Student: A phenylalanine sits among charged residues on a helix of our target, a hemerythrin-like domain-containing protein.

The target's sequence is: MATADIYADLKRDHDKQRDMLKELAGLKGDGAKRKKLFEAFRIEVQSHAAAEEESLYATMLGEPELRDDARHSVSEHKEIDDLLGEMMDLDFASDEWESKFFHMRHRYEHHIDEEEEEMFPAAEKELDDATEQKLADIYEERKPIEAKEAKANPPGGDERD

The starting nanobody is: EVQLVESGGGLVQPGGSLTLSCAASGFTFRIDAMAWYRQAPGKKRELVAGIFRDGDAFYMDSVKGRFTISRDNAKNSVYLQMNSLRAEDTAVYYCATEISRRREWIGVWGQGTLVTVSS

Here is the predicted structure of the unmutated complex.
Amino acid sequence: MATADIYADLKRDHDKQRDMLKELAGLKGDGAKRKKLFEAFRIEVQSHAAAEEESLYATMLGEPELRDDARHSVSEHKEIDDLLGEMMDLDFASDEWESKFFHMRHRYEHHIDEEEEEMFPAAEKELDDATEQKLADIYEERKPIEAKEAKANPPGGDERD
Amino acid sequence: EVQLVESGGGLVQPGGSLTLSCAASGFTFRIDAMAWYRQAPGKKRELVAGIFRDGDAFYMDSVKGRFTISRDNAKNSVYLQMNSLRAEDTAVYYCATEISRRREWIGVWGQGTLVTVSS
Repeated sequence: MATADIYADLKRDHDKQRDMLKELAGLKGDGAKRKKLFEAFRIEVQSHAAAEEESLYATMLGEPELRDDARHSVSEHKEIDDLLGEMMDLDFASDEWESKFFHMRHRYEHHIDEEEEEMFPAAEKELDDATEQKLADIYEERKPIEAKEAKANPPGGDERD
Repeated sequence: EVQLVESGGGLVQPGGSLTLSCAASGFTFRIDAMAWYRQAPGKKRELVAGIFRDGDAFYMDSVKGRFTISRDNAKNSVYLQMNSLRAEDTAVYYCATEISRRREWIGVWGQGTLVTVSS
């Protein structure tokens, strides 16, 4: 992107996440590689979600026109966290993992599509350029911090596959 | 009203082929993900294959290499091409999706189409 833009930054990371989901789908026959990529995907999604909540969503909660959208999206982040945690406990080569992956991918792609198609335009309409530029800076600052946190604190994880 | 209607089931010999269709109505022009499930007599309903809007597909081990799922977004339809059919593929086949309505997830299922593989 030629200029810092919170919506473009979030969409860039969504596209990375879509690419990781496609790669995960192709690794059914290689459970060890799939587990490793899934860990990277989990960290990416959870750090993205946390940084998004601490930047765009925090501001949206202060705006009457936007706060219900922000609350809804936070609840969807929680739902995705729960699904990711459940998948960590499954055999990555199993049909059960594959079934849960289908479910999680559908839910997550719906979530990020809804943000891009509905939430971001609504936020852009209500927020001025100076605010949006500040939010882009916060997001980029928080993302790597949240990645370290996500790596250290996996969601409700189990010691076994 | 959201509806899924399966068709294409029937009686087929082992080793034969059959194409199932699932037509969706009552949606906007976009259906994000669809799956085929099957239920044999006395067994739990099980996932068979799924497909996303971009055509990315996956298959359970029991059907991989024999079944192909596809979609035609213009017709709001999803298909299951079943080749090299075996007796254990005998089941009622359902197409299904989940939709978000009023911020709640709702499962949508067709009524099913019977596939019988018999010598």

How do they meet?

Tutor: That residue is target Phe102, covered by binder Ala33 and Ala35 in CDR1 and Phe52 and Phe58 in CDR2. The structures are computed rather than measured, as is every verdict on whether a substitution strengthens, weakens or preserves binding.

Student: Does the design with G50F, F52D and S100A loosen the binder's hold?

Tutor: Yes, the predicted hold is reduced. Binder Phe50 meets target Phe102, and Ala100 in CDR3 stays against target His110. Binder Asp52 pairs with target Arg105 but gives up His106, while the binder's Ala33 and Ala35 lose target Phe102. Disturbed nonpolar packing may be responsible, though no substitution is isolated.

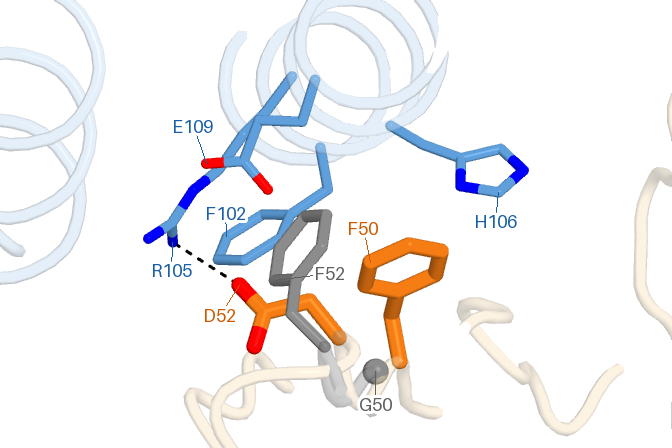
F52D and G50F beside target Phe102, Arg105 and His106, with old side chains gray, new ones orange and target residues blue. Only one of the repeated predictions is pictured each time, with dashes for its possible hydrogen bonds; only those that persist from model to model count as bonds in the text.

Student: Is the design with D56A and R103E better, worse or equivalent?

Tutor: Equivalent, by prediction. In CDR2, binder residue 56 loses salt bridges to target Lys22 and Arg105; in CDR3, residue 103 loses one to target Asp69. New backbone hydrogen bonds to target Lys28 and His72 may compensate.

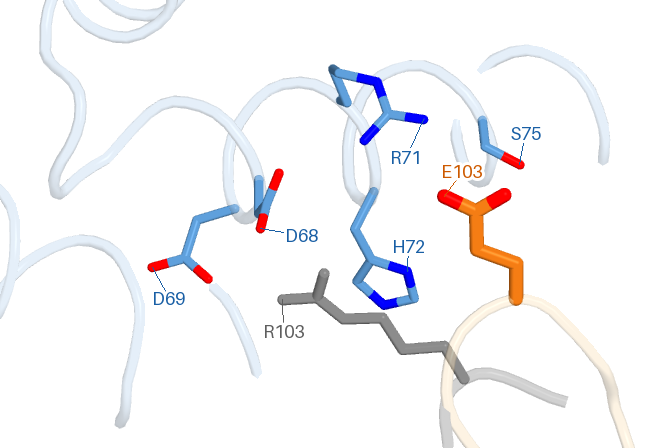
R103E near target Asp68, Asp69, His72 and Ser75.

Student: Are R30T, F52P and R103G together harmful or helpful?

Tutor: Very harmful, the prediction says. Binder residue 30, in CDR1, loses its bridges to target Asp113 and Glu117, and Gly103 cannot pair with target Asp69. Binder Pro52 keeps target Arg105 but leaves Phe102 and His106. Any of these losses could contribute.

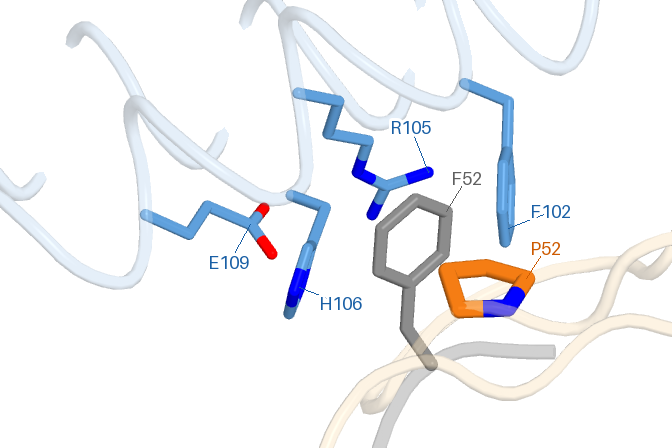
F52P beside target Phe102, Arg105 and His106.

Student: Does D54Y make it bind better?

Tutor: No, predicted binding stays about the same. This CDR2 aspartate bridges to target Lys22 and Arg105, whereas tyrosine only grazes target Asp113. Binder Arg53 picks up target Asp113 and Glu117, perhaps offsetting the loss.

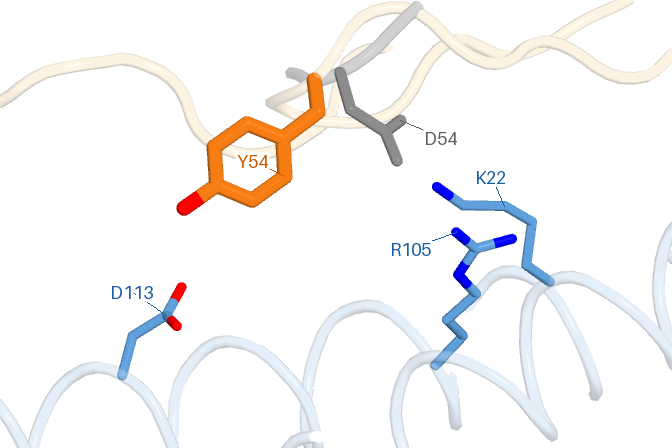
D54Y with target Lys22, Arg105 and Asp113.

Student: Would you label R30K, I51L and F52L together a gain, a loss or neutral?

Tutor: Neutral for predicted binding, so the start remains the best design so far. Binder Leu52 keeps the phenylalanine's three partners, and neighbouring residue 51 still just brushes target Phe102. Binder Lys30 drops the bridges to target Asp113 and Glu117, which binder Arg53 takes over.

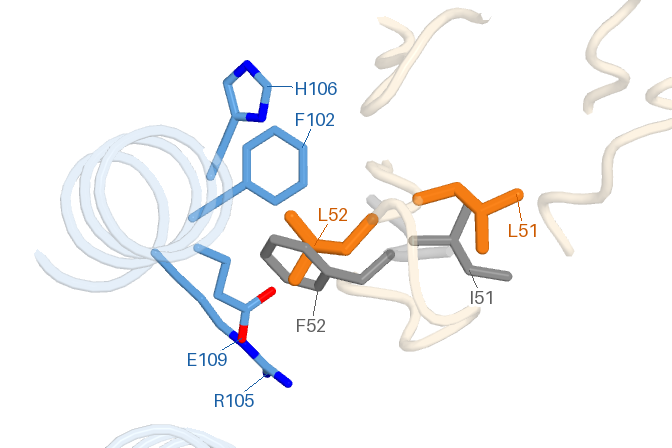
F52L and I51L near target Phe102, Arg105 and His106.

Student: Does R103V reduce the hold?

Tutor: No, the modelled hold becomes firmer, making this the best design so far. Valine gives up arginine's contacts with target Asp68, Asp69 and His72 and finds no lasting partner, so the benefit seems indirect. Elsewhere, binder Arg53 bridges to target Asp113 and Glu117, and framework Leu47 reaches target Phe102.

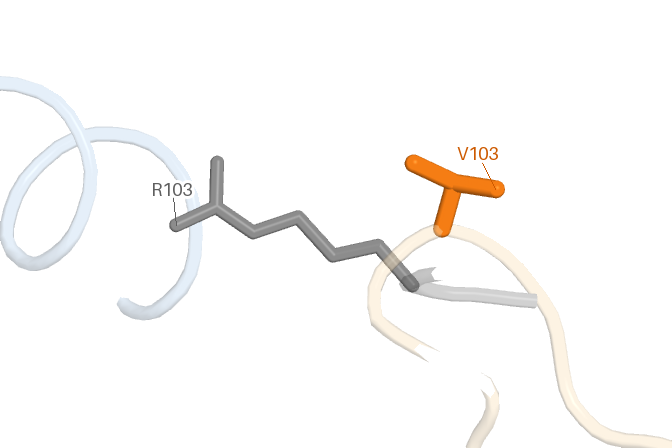
R103V, with the old binder laid onto the new pose and no target residue close enough to draw.

Student: With Val103 carried forward, how does R53K rate?

Tutor: As a worse binder, by prediction. In CDR2, lysine keeps the bridge to target Asp113 but not Glu117. Charge alone seems insufficient; arginine's longer reach and broader tip may suit these clustered acids.

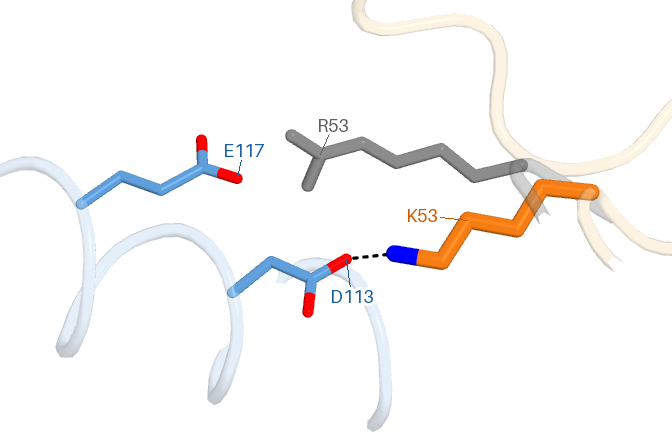
R53K beside target Asp113 and Glu117.

Student: Does combining R30T, I99V and R102G harm or help the complex?

Tutor: It is predicted to harm it. Binder residue 30 loses its bridge to target Glu117. In CDR3, Gly102 forfeits arginine's bridge to target Asp69 and most contact with His72, while residue 99 has no stable partner either way. Removing two positive charges facing acids is a plausible cause.

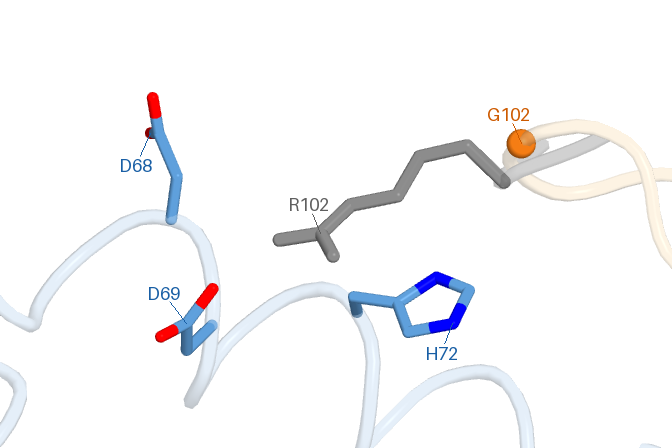
R102G near target Asp68, Asp69 and His72.

Student: Does Y59G improve binding?

Tutor: No, it is expected to bind worse. This CDR2 position hardly meets target Lys28 before or after, so its own contacts don't explain the result. Glycine may loosen the loop, since binder Arg53 loses both salt bridges.

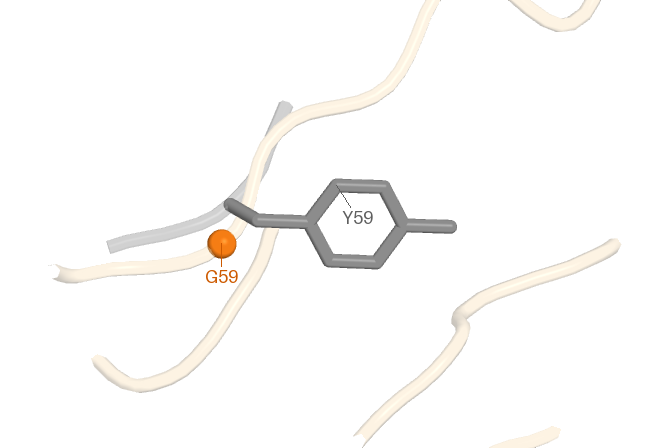
Y59G, with no target residue near enough to draw.

Student: Is R53S a gain, a loss or neutral?

Tutor: A predicted loss. Short, uncharged serine gives up the bridges to target Asp113 and Glu117 and only skims Glu109. New hydrogen bonds from CDR1 to target His106 apparently fail to compensate.

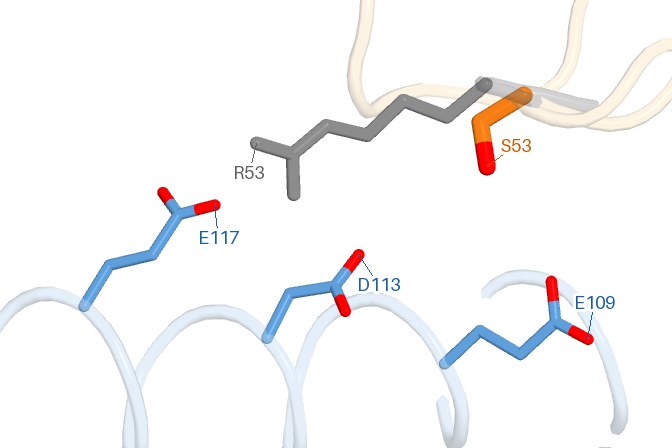
R53S beside target Glu109, Asp113 and Glu117.

Student: Do F52L and Y59F together weaken the hold?

Tutor: Yes, the computed hold is reduced. Binder Leu52 retains target Phe102, Arg105 and His106, and binder Phe59, like tyrosine, grazes target Lys28. Binder Leu47 leaves target Phe102, but the contacts offer no clear cause, and Leu52 also appears in an earlier neutral design.

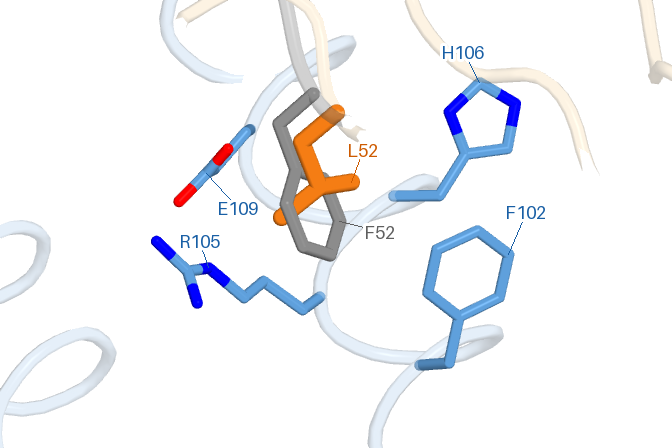
F52L against target Phe102, Arg105 and His106.

Student: Evaluate F52Y: better, worse or equivalent?

Tutor: A worse binder, according to the prediction. Tyrosine stays on target Phe102 and Arg105 but loses His106, and binder Arg53 loses target Glu117. The added hydroxyl may be awkward to accommodate here.

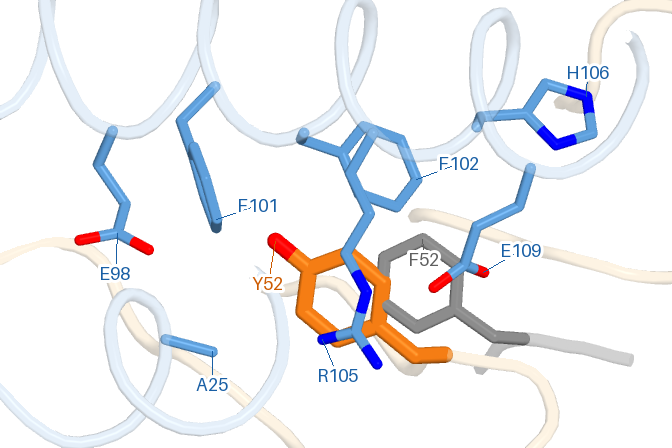
F52Y among target Phe101, Phe102, Arg105 and His106.

Student: Is D56F with F58R harmful or helpful?

Tutor: Strongly harmful to the modelled complex. Binder Phe56 trades a bridge to target Arg105 for packing against Lys22 and Ala25. Binder Arg58 pairs with target Glu98, but abandons Phe102 and approaches the target's positive Arg34. Lost packing and charge repulsion could both matter.

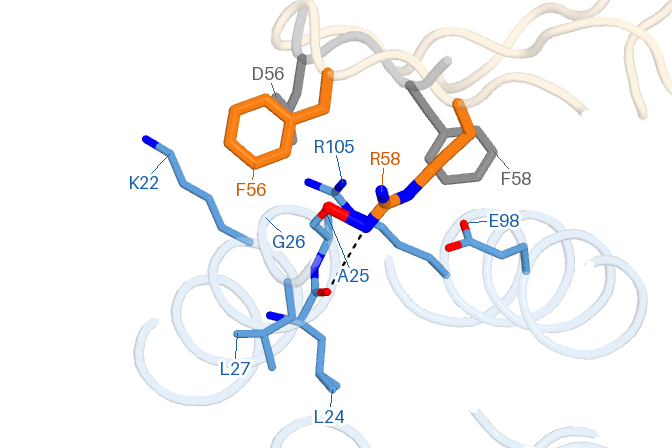
F58R and D56F near target Lys22, Ala25, Glu98 and Arg105.

Student: Does D56T with F58I make it bind better?

Tutor: Yes, predicted binding goes up, and both join Val103 in the best design so far. Binder Thr56 replaces the bridge to target Arg105 with a hydrogen bond and rests against Lys22. Binder Ile58 keeps the ring's partners, target Glu98 and Phe102. A small polar group and an aliphatic one seem to fit, though their contributions can't be separated.

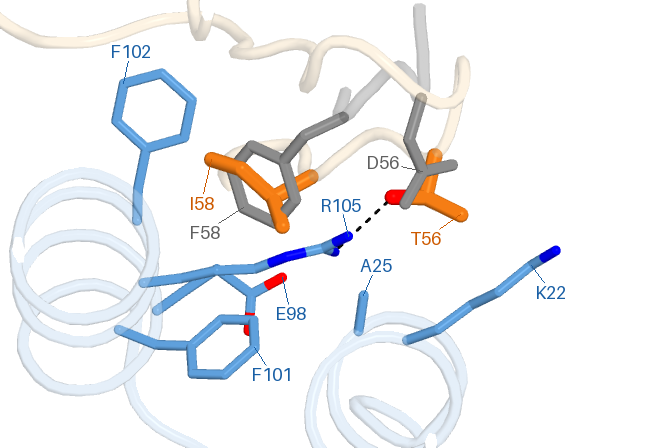
F58I and D56T beside target Lys22, Glu98, Phe102 and Arg105.

Student: How would you label adding D32S, I58L and V103R: gain, loss or neutral?

Tutor: A predicted gain, and all three are kept. In CDR1, Ser32 removes a negative charge near target Asp113, plausibly easing repulsion. Binder Leu58 preserves isoleucine's contacts. Binder Arg103, unlike valine, bridges to target Asp69 and Glu118 and lies against His72. Yet valine alone beats arginine in the starting background, so the credit is uncertain.

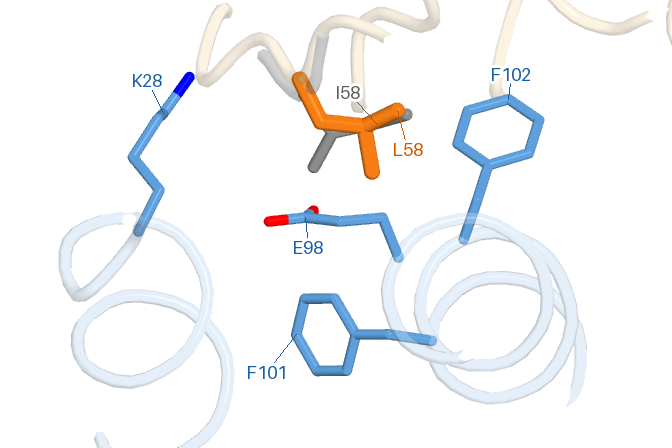
I58L beside target Lys28, Glu98, Phe101 and Phe102.

Student: Which design is best overall?

Tutor: This last one, predicted to bind far better than the start, with a confidently modelled interface. Its net substitutions are D32S, D56T and F58L.

Its sequence is: EVQLVESGGGLVQPGGSLTLSCAASGFTFRISAMAWYRQAPGKKRELVAGIFRDGTALYMDSVKGRFTISRDNAKNSVYLQMNSLRAEDTAVYYCATEISRRREWIGVWGQGTLVTVSS

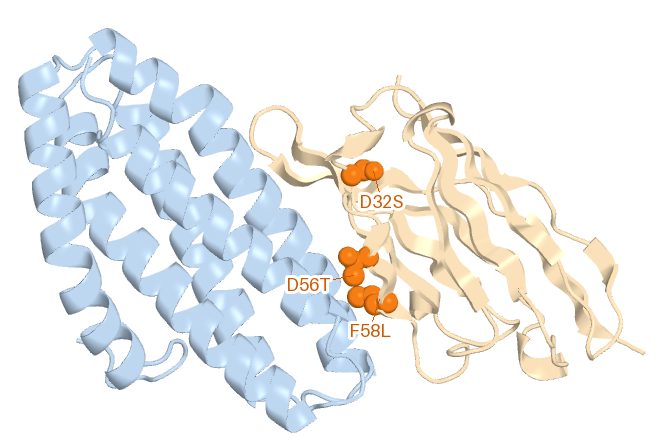
The final complex, with the target pale blue, the binder pale orange and side chains that differ from the start as orange spheres.

Student: What does this target want from a binder?

Tutor: The predictions favor nonpolar cover for target Phe102: binder Ala33, Ala35, Phe52, and leucine or isoleucine at 58. Nearby, binder Trp105 lies against target His106, Arg107 and His110, though no substitution tests it.

Around that core, they favor binder Arg53 facing target Glu109 and Asp113. The best design also has uncharged Ser32 and Thr56 and keeps Tyr59 and Arg102, while the preference at binder position 103 seems to depend on context.

On the binder, they disfavor tyrosine at 52, lysine or serine at 53, and glycine at 59. Judging only from combined substitutions, they also argue against aspartate or proline at 52, and against pairing Phe56 with Arg58.